Researcher: The target is Gar1, an H/ACA RNA-protein complex protein from an unclassified Candidatus Bathyarchaeota archaeon. The site combines its basic N-terminus, neighbouring strands and loops, and a helical stretch near the C-terminus.

Target sequence: MKRLQRVGHVLHLSSNRNLIVRAEGRLPKIGWKAVDENLKVVGEIFDIIGPVSSPYISIRPKTQNIESFVGKPVYVIVPSHEREKRKR

Starting antibody Fv: VH: QVQLVQSGAEVKKPGSSVKVSCKASGGTFSPDDISWVRQAPGQGLEYLGYIDLSDGVANYNEKFKGRVTITADKSTSTAYMELSSLRSEDTAVYYCAREIYNEEHVGTGNDVWGQGTMVTVSS VL: DVVMTQSPLSLPVTLGQPASISCRSSQSLQDPLLDLLLNWFQQRPGQSPRRLIYKVSNRDSGVPDRFSGSGSGTDFTLKISRVEAEDVGVYYCMQMQDDSETFGQGTKLEIK

Folding the sequences together gives this model.
């Protein structure tokens, strides 16, 4: 996979059953695909919430057994046009 | 089962250009990236670049930046690699490769390969 | 630039004996998962490359279980527990790096 970026570890589920992740670095954008440590798709970035100094990422799941992701790292797939911007 | 079928062998003169096609056919089509890799006679594999079929944006190995152009035509399920200003050291077999995956598993690169296209550069 | 170095470059093996191929990257990508985006390919004589192993240790469908991969950080190994005649060919490691694919030089496996 040529376009991976780590987001952080899943802290818990929200009331609407999204995965809540404390951001560990560069923020992803809404709609980006999220994958687990085995490169399996777990969902997509739904929202960025919380204080600017300590943002949280809400991920809309697209898989079952979402409780099993708590405590595990999550990565995003960065679109190619975003990677070209970053190289500038 | 998806197959990548490439255009036929070519003989070119130094200073000219070559454009190799790679057509996806058969099986369940699940496009992501098309990568281009070459192999000079008796040598190893050398990466040229890729195109992301979702947005049509290509990325290139710095060694070939300025000489290689990678494009795609979604209507024909065909990717293209064009190499300009050809030299004798560009003589190689040119491969396309792609990743096939399902929704639960994002691919890890180059799981399906084309048959290769021999490009010979000679005066 | 990150370089992938394979060892040995030529590997003559007696049928039925084990074989081991080393692949080393010149530097870590500084993330445990990203370092593990390392694949192994087999190229039989006259054929296109075929992926054998992805993400260090996962065999592709149809790959015999005598093939295994291991490693972490910058050091990776492909092992064949018992070499068969059909295993003749060139083996390449490749690591996914910054939108690029970096191949090792290849290891030619031959039956002696």
């Amino acid at each position: 996979m040529k376009r991976l970026q780590r987001v952080g570890h899943v802290l818990h589920l929200s009331s609407n059953r999204n995965l809540i992740v404390r951001a560990e670095g560069r923020l992803p954008k809404i709609g980006w695909k999220a994958v687990d440590e085995n490169l399996k798709v777990v969902g997509e970035i739904f929202d960025i919430i919380g204080p600017v100094s300590s943002p949280y990422i809400s991920i809309r799941p697209k898989t079952q057994n979402i409780e099993s992701f708590v405590g595990k790292p999550v990565y995003v797939i960065v679109p190619s046009h975003e990677r070209e911007k970053r190289k500038r | 089962q998806v197959q990548l079928v490439q255009s036929g062998a070519e003989v070119k003169k130094p200073g000219s250009s070559v454009k190799v096609s790679c057509k996806a056919s058969g099986g369940t089509f699940s496009p992501d990236d098309i990568s281009w890799v070459r192999q000079a006679p008796g040598q190893g594999l050398e990466y040229l670049g890729y195109i992301d079929l979702s947005d049509g944006v290509a990325n290139y190995n710095e060694k070939f930046k300025g000489r290689v152009t990678i494009t795609a035509d979604k209507s024909t399920s065909t990717a293209y690699m064009e190499l300009s200003s050809l030299r004798s050291e560009d003589t190689a077999v040119y491969y396309c490769a792609r990743e096939i995956y399902n929704e639960e598993h994002v691919g890890t690169g180059n799981d399906v390969w084309g048959q290769g296209t021999m490009v010979t550069v000679s005066s | 630039d990150v370089v992938m170095t394979q060892s040995p470059l030529s590997l003559p093996v007696t049928l039925g004996q084990p074989a081991s191929i080393s692949c080393r990257s010149s530097q870590s990508l500084q993330d445990p998962l990203l370092d593990l985006l390392l694949n192994w390919f087999q190229q039989r004589p006259g054929q296109s490359p075929r992926r054998l192993i992805y993400k260090v240790s996962n065999r592709d469908s149809g790959v015999p279980d005598r093939f295994s991969g291991s490693g972490s950080g910058t050091d990776f190994t492909l092992k064949i527990s018992r070499v068969e005649a059909e295993d003749v060919g060139v083996y390449y490691c490749m690591q996914m790096q910054d939108d690029s694919e970096t191949f090792g030089q290849g290891t030619k496996l031959e039956i002696k």

Modeller: All the structures and outcomes here are computed predictions, with no experimental test behind them. Binder residues carry HC or LC for the heavy or light chain, and unprefixed residues belong to Gar1. Numbering is sequential along each chain, not by an antibody scheme.

Researcher: LC Lys55 in CDR-L2 hydrogen-bonds to Gar1's Asn38 and the backbone of Glu37 and Asn38, and rests against Leu39. Where does LC K55H stand relative to the starting design?

Modeller: Behind it in predicted binding. No reliable pose emerges, so the cause is uncertain. A rigid imidazole ring may fit this loop less easily than a flexible lysine.

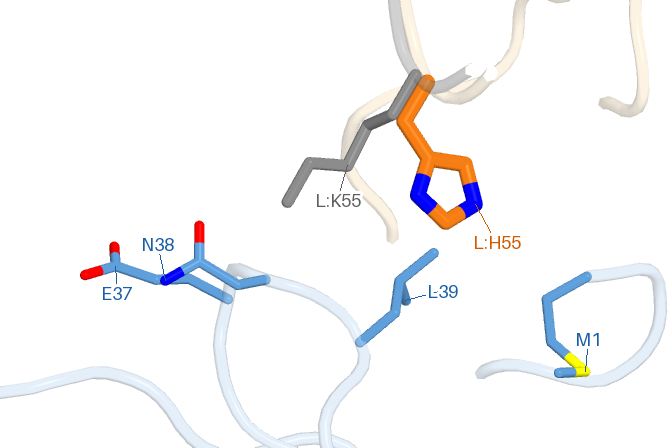
LC K55H laid onto the earlier pose near Glu37, Asn38 and Leu39, with the old side chain gray, the new one orange and target residues blue. Throughout, dashed lines are the polar contacts of just the one model drawn; the discussion ignores those that don't recur across predictions.

Researcher: HC Asp33 in CDR-H1 forms a salt bridge with Arg3. Does HC D33W make this a weaker binder?

Modeller: No, predicted binding is about unchanged, and the starting design remains the current lead. The tryptophan lies against Met1, Arg3 and Arg83, while Lys2 loses its contact with LC Met96 and its salt bridge to LC Glu101. The broad ring's packing plausibly offsets the lost charge pairing.

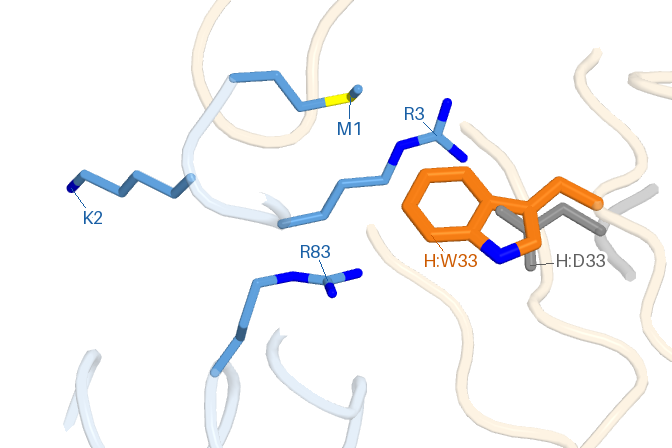
HC D33W with Gar1's Met1, Lys2, Arg3 and Arg83.

Researcher: LC Asp31 in CDR-L1 pairs its charge with Arg6. Does LC D31Y tend to improve or spoil binding?

Modeller: It tends to spoil it in the predictions. The tyrosine's contacts cannot be assigned with confidence, but a neutral ring cannot form that salt bridge, which is a likely cost.

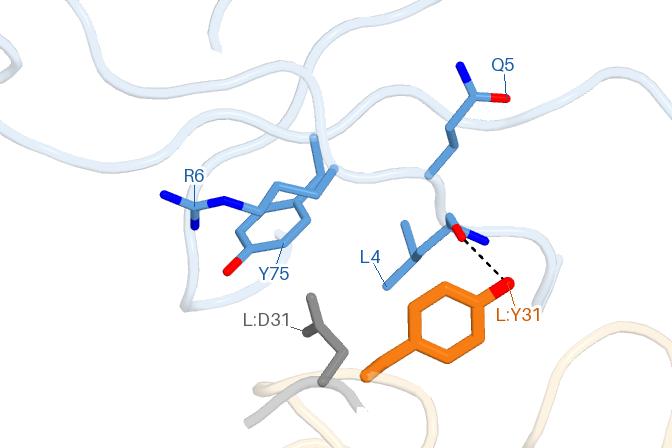
LC D31Y with Gar1's Leu4, Gln5, Arg6 and Tyr75.

Researcher: HC Val106 in CDR-H3 sits against Met1, Val41 and Ile77, and its backbone hydrogen-bonds to that of Leu39. LC Asp98 in CDR-L3 only grazes Lys2 and Arg83. How does HC V106P/LC D98R look for binding?

Modeller: Poor; modelled binding deteriorates, with no dependable pose. Proline lacks an amide hydrogen and could disturb the backbone pairing, while arginine brings positive charge toward a basic patch. Either mutation, or both, could be responsible.

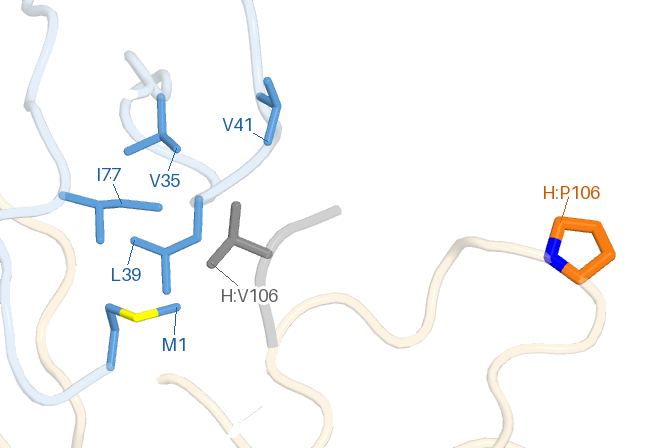
HC V106P laid onto the earlier pose beside Met1, Leu39, Val41 and Ile77.

Researcher: Back to LC Asp31, the partner of Arg6. Is complex formation favoured or disfavoured by LC D31I?

Modeller: Disfavoured, as computed, and the pose is again unresolved. Isoleucine and tyrosine differ greatly in shape yet both fall behind, suggesting that the missing carboxylate matters.

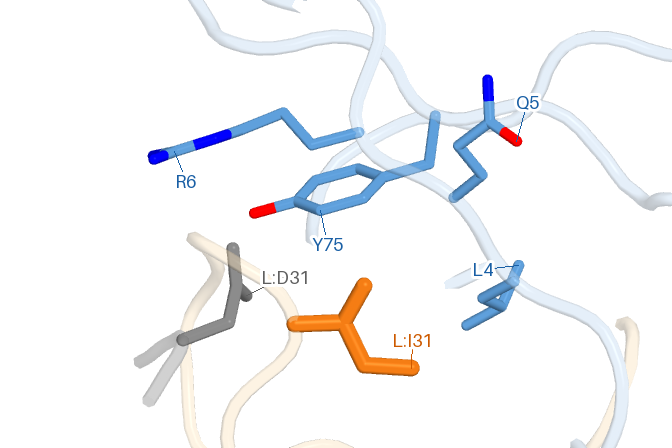
LC D31I laid onto the earlier pose near Leu4, Arg6 and Tyr75.

Researcher: HC Tyr50 in CDR-H2 leans on Lys2 and hydrogen-bonds to Ser80. Tell me whether HC Y50W leaves binding better or worse than the current lead.

Modeller: Neither; predicted binding looks about equal. The tryptophan settles against Arg83, and Lys2 trades its salt bridge with LC Glu101 for bridges with HC Asp33 and HC Asp52. Another aromatic ring seems acceptable here, perhaps because nearby charges can change partners.

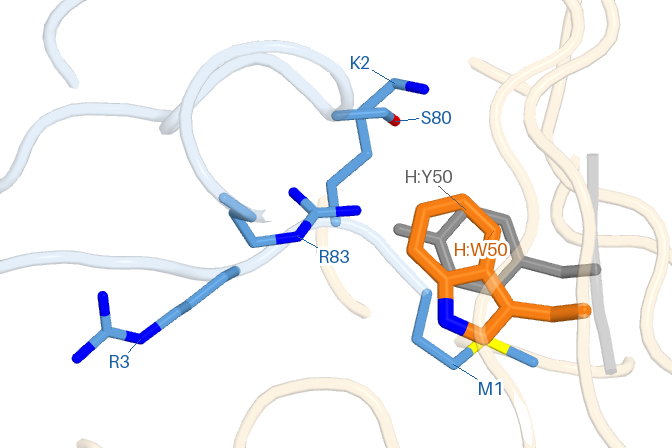
HC Y50W with Gar1's Lys2, Ser80 and Arg83.

Researcher: LC Lys55 still hydrogen-bonds to Glu37 and Asn38 and touches Leu39. Where does LC K55T stand relative to the current lead?

Modeller: Level with it in the predictions. Threonine keeps only the Leu39 contact, and the pose shifts. Arg3 gains bonds to LC Met96 and LC Glu101, while CDR-L1 loses packing against Leu4, Glu37 and Leu39. The lysine's hydrogen bonds therefore look replaceable, and a small side chain may permit a rearrangement that histidine does not.

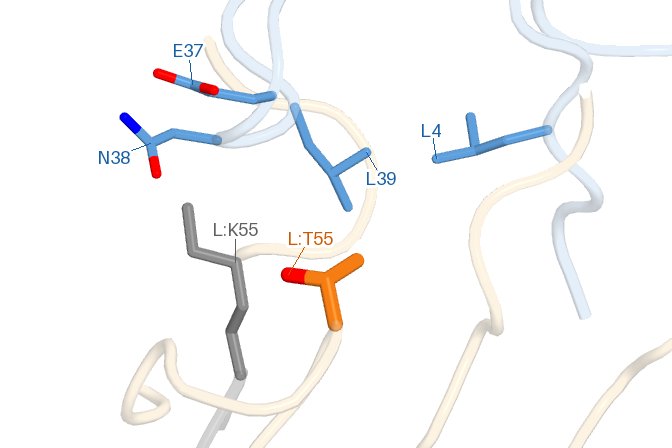
LC K55T with Gar1's Leu4, Glu37, Asn38 and Leu39.

Researcher: HC Asp52 in CDR-H2 salt-bridges to Arg3 and both touches and hydrogen-bonds to Ser80. LC Leu33 in CDR-L1 contacts Glu37, Leu39 and Tyr75. Does HC D52Q/LC L33V make a weaker binder?

Modeller: No, a stronger one by prediction, and this design becomes the current lead. Glutamine keeps the Ser80 hydrogen bond without the salt bridge, and valine retains Glu37 and Tyr75. LC Leu34 now reaches Tyr75, while Lys2 leaves LC Met96 and LC Glu101 for HC Tyr101. The shorter valine may let CDR-L1 seat more closely, although this design cannot separate the two mutations.

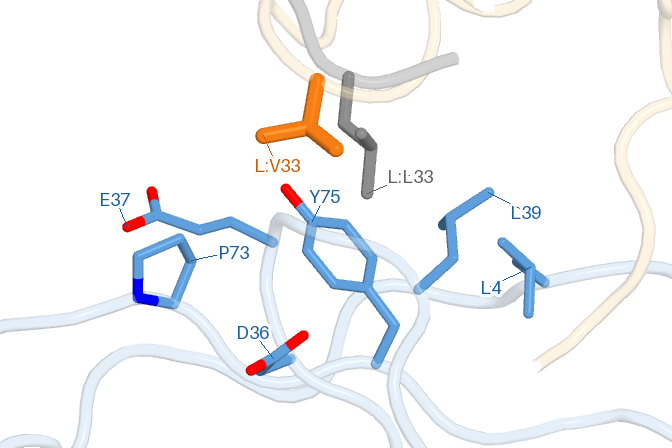
LC L33V with Gar1's Glu37, Leu39, Pro73 and Tyr75.

Researcher: In that lead, HC Val57 in CDR-H2 rests on Ser80. Does HC V57A tend to improve or spoil binding?

Modeller: It seems to do neither in the predictions, so valine stays. Alanine still touches Ser80, though HC Asp33 loses a hydrogen bond to the Met1 backbone. A methyl group apparently suffices against this part of the helix.

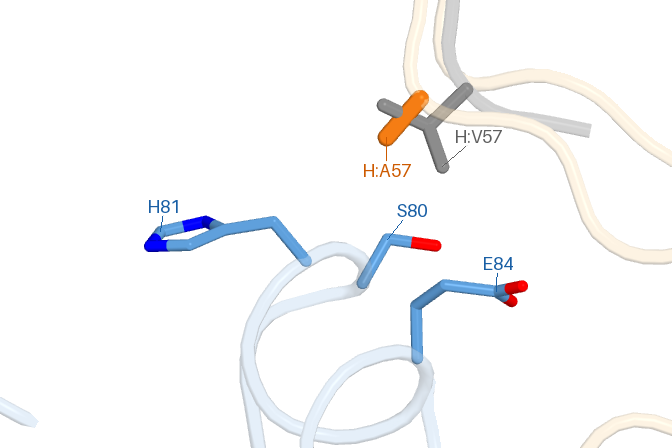
HC V57A with Gar1's Ser80, His81 and Glu84.

Researcher: HC Asn110 in CDR-H3 has no persistent contact with Gar1. How does HC N110L look for binding?

Modeller: Promising: predicted binding improves, and the mutation joins the current lead. The leucine only brushes Met1. Elsewhere, the HC Tyr60 backbone bonds to Lys87 and LC Glu101 meets Met1, while HC Asp33 and LC Met96 lose contacts with Met1, and HC Tyr101 with Lys2. A nonpolar neighbour may suit the methionine, but so light a touch does not fully explain the gain.

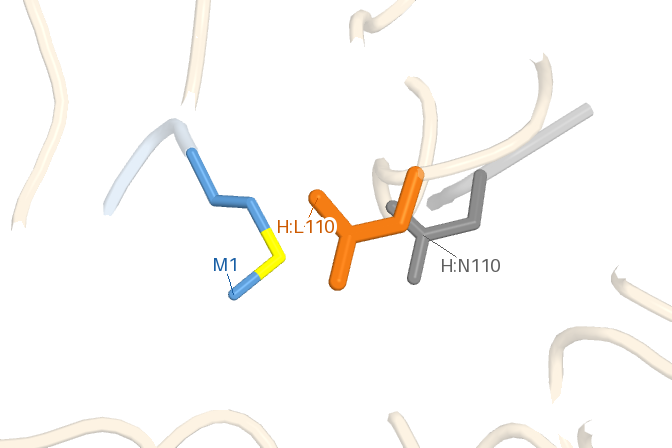
HC N110L with Gar1's Met1.

Researcher: LC Leu34 in CDR-L1 nestles against Leu4 and Tyr75. Is complex formation favoured or disfavoured by LC L34F?

Modeller: Strongly disfavoured in the predictions, with no trustworthy pose. Phenylalanine is also hydrophobic, so shape is the likelier problem. Its wide, flat ring may not fit against these strand residues as leucine does.

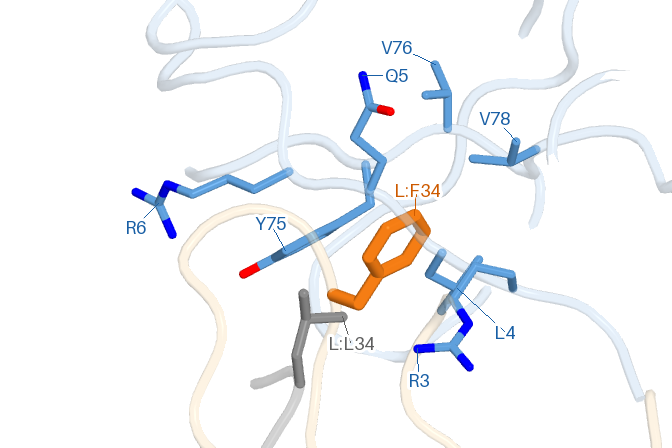
LC L34F laid onto the earlier pose near Leu4, Arg6 and Tyr75.

Researcher: HC Gln52 touches Ser80 and hydrogen-bonds to it. Tell me whether HC Q52D, which restores the starting residue, leaves binding better or worse.

Modeller: Far better, as modelled, making this the current lead. Aspartate keeps the Ser80 contacts and adds a salt bridge to Lys2. HC Glu99 gains a hydrogen bond to the Lys2 backbone, and HC Glu103 lies against Val41, pairing backbone to backbone. Negative charge appears to suit the basic N-terminus. This also hints that LC L33V drove the earlier joint gain, though the background has since changed.

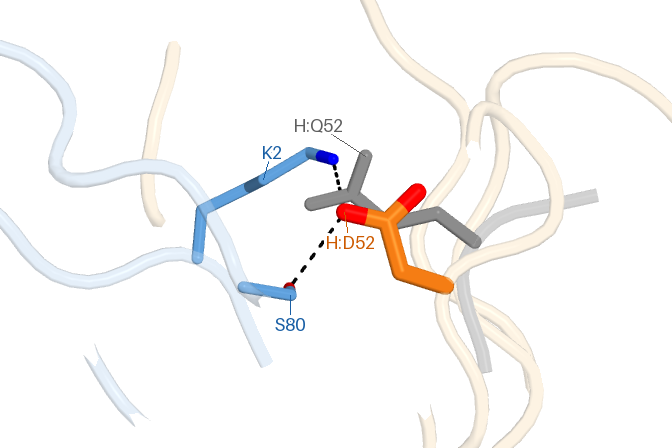
HC Q52D with Gar1's Lys2 and Ser80.

Researcher: HC Tyr50 now lies against Met1 and Ser80 and hydrogen-bonds to Ser80 and Arg83. Where does HC Y50D stand relative to the current lead?

Modeller: Far behind in predicted binding. Aspartate manages only a hydrogen bond to the Met1 backbone, and the links from HC Glu99 to the Lys2 backbone and HC Glu103 to Val41 disappear. Even among basic target residues, extra negative charge seems unable to replace a ring that fills the space between N-terminus and helix.

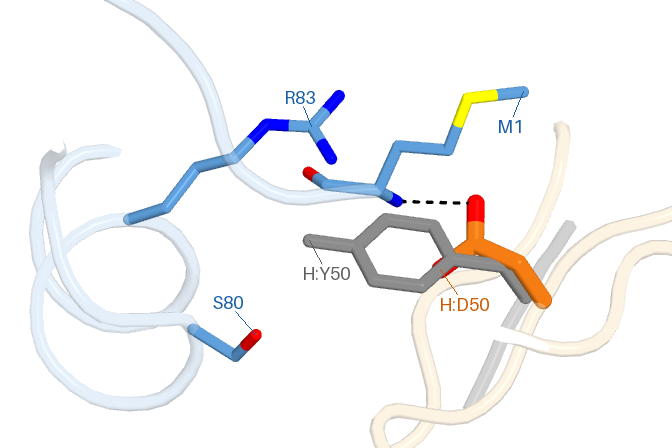
HC Y50D with Gar1's Met1, Ser80 and Arg83.

Researcher: HC Asp33 now holds Lys2 through a salt bridge and a hydrogen bond to its backbone. Does HC D33Y make a weaker binder?

Modeller: Yes, much weaker by prediction. Tyrosine rests on Met1 and Lys2, but the salt bridges from HC Asp52 to Lys2 and LC Glu101 to Arg83 are lost as well. Tryptophan is tolerated here in the starting design, so bulk alone is an unlikely explanation. The aspartate probably matters more once it belongs to an acidic cluster around Lys2.

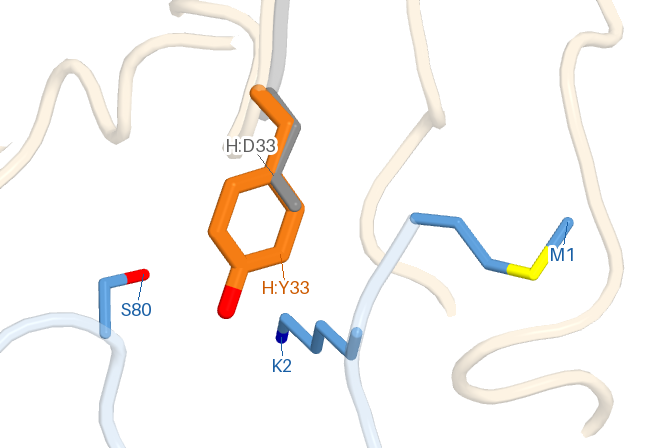
HC D33Y with Gar1's Met1, Lys2 and Ser80.

Researcher: Take HC Tyr50 again, with its contacts to Met1, Ser80 and Arg83. Does HC Y50L tend to improve or spoil binding?

Modeller: It is predicted to spoil it. Leucine scarcely reaches Met1 and Arg83, HC Leu110 loses its packing with Met1, and LC Glu101 loses its bridge to Arg83. Taken with tryptophan and aspartate, this suggests that hydrophobicity helps only partway and that the position needs an aromatic ring's reach.

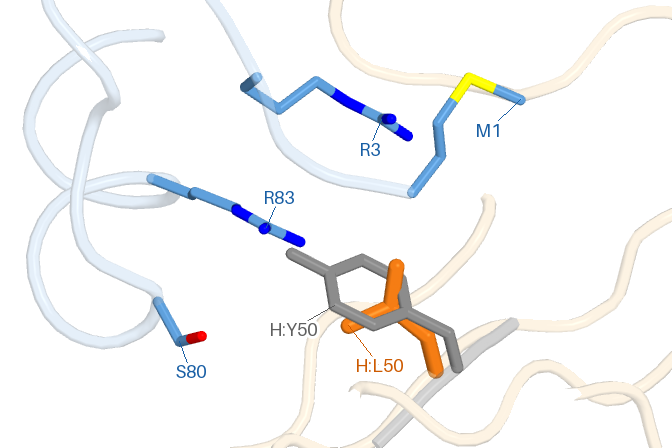
HC Y50L with Gar1's Met1, Arg3, Ser80 and Arg83.

Researcher: HC Glu99 in CDR-H3 lies along Lys2 and bonds to its backbone, while LC Leu37 in CDR-L1 touches Gar1's Leu39. How does HC E99D/LC L37F look?

Modeller: Poor; computed binding deteriorates. Aspartate contacts Met1 instead of Lys2, and phenylalanine reaches Leu4 as well as Leu39. HC Tyr101 picks up Lys2, but HC Glu103 lets go of Val41 and HC Glu104 loses packing with Lys40. The shorter acid or the larger ring might unsettle CDR-H3; their effects are not separated.

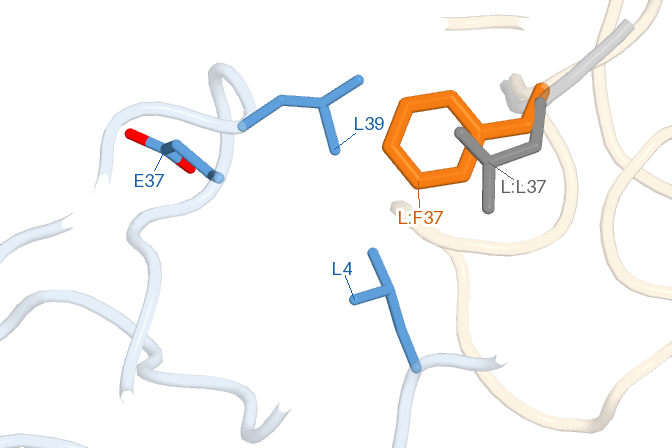
LC L37F with Gar1's Leu4, Glu37 and Leu39.

Researcher: In CDR-H2, HC Val57 now contacts Ser80, His81 and Glu84, and HC Ala58 just skims Glu84. Is complex formation favoured or disfavoured by HC V57L/A58Y?

Modeller: Heavily disfavoured in the predictions. Leucine keeps Ser80 and His81, while tyrosine lies against Lys87 and Arg88 and bonds to the Arg88 backbone. The pose shifts: Lys2 gains a salt bridge with HC Glu99 but loses those with HC Asp33 and HC Asp52, and HC Tyr50 loses its Ser80 hydrogen bond. The combined bulk seems to buy peripheral contacts at the expense of central ones.

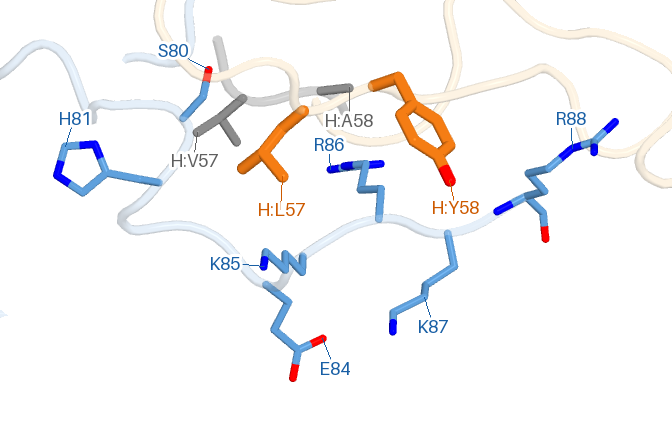
HC V57L/A58Y with Gar1's Ser80, His81, Glu84, Lys87 and Arg88.

Researcher: LC Asp31 bridges to Arg6 and now also touches and hydrogen-bonds to Tyr75. LC Leu34 sits against Leu4 and Tyr75. Tell me whether LC D31E/L34Y leaves binding better or worse.

Modeller: Far worse, as modelled. Glutamate hardly engages Arg6 or Tyr75, and tyrosine contacts Leu4 and bonds to its backbone but gives up Tyr75. In the shifted pose, HC Asp55 bonds to His81 and HC Glu104 replaces HC Glu103 at the Val41 backbone, while HC Tyr50 and HC Glu99 lose hydrogen bonds to Ser80 and Lys2, respectively. Crowding by a ring would agree with LC L34F, but the longer acid may contribute too.

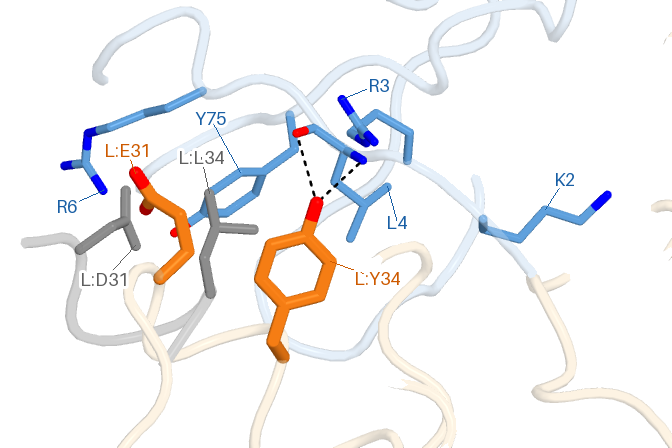
LC D31E/L34Y with Gar1's Leu4, Arg6 and Tyr75.

Researcher: Which design ranks highest overall?

Modeller: The one carrying HC N110L/LC L33V, with HC Asp52 restored. It is predicted to bind far better than the starting design, with moderate confidence in the modelled interface.

Its sequence: VH: QVQLVQSGAEVKKPGSSVKVSCKASGGTFSPDDISWVRQAPGQGLEYLGYIDLSDGVANYNEKFKGRVTITADKSTSTAYMELSSLRSEDTAVYYCAREIYNEEHVGTGLDVWGQGTMVTVSS VL: DVVMTQSPLSLPVTLGQPASISCRSSQSLQDPVLDLLLNWFQQRPGQSPRRLIYKVSNRDSGVPDRFSGSGSGTDFTLKISRVEAEDVGVYYCMQMQDDSETFGQGTKLEIK

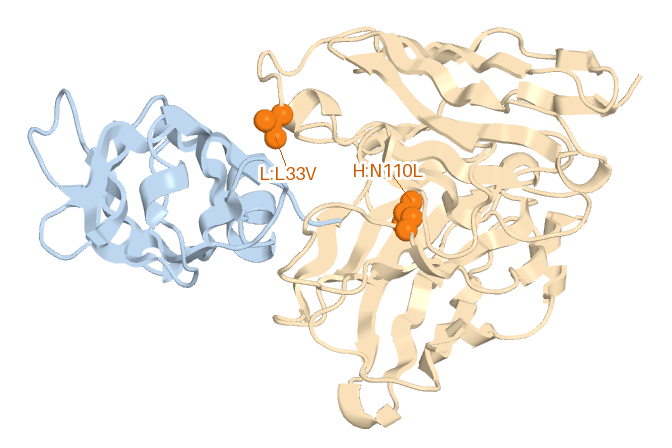
The whole final complex, with Gar1 pale blue, the binder pale orange and side chains that differ from the start as orange spheres.

Researcher: What does this target want from a binder?

Modeller: The predictions favour well-placed acids facing its basic residues: HC Asp33, HC Asp52 and HC Glu99 around Lys2, LC Glu101 at Arg3 and Arg83, and LC Asp31 at Arg6. They favour an aromatic ring at HC position 50, between the N-terminus and the helix, and a CDR-H3 backbone free to pair with Leu39 and Val41. Modest aliphatic side chains suit the rest, with LC Val33 and LC Leu34 against Tyr75, LC Leu37 on Leu39 and HC Leu110 beside Met1.

They disfavour rings at LC position 34, hydrophobic replacements for LC Asp31, histidine at LC position 55, added bulk across HC positions 57 and 58, and breaking up the acids around Lys2. Smaller residues are tolerated at LC position 55 and HC position 57, without a predicted gain. New contacts from a larger side chain seem to count for little when they displace the central interactions.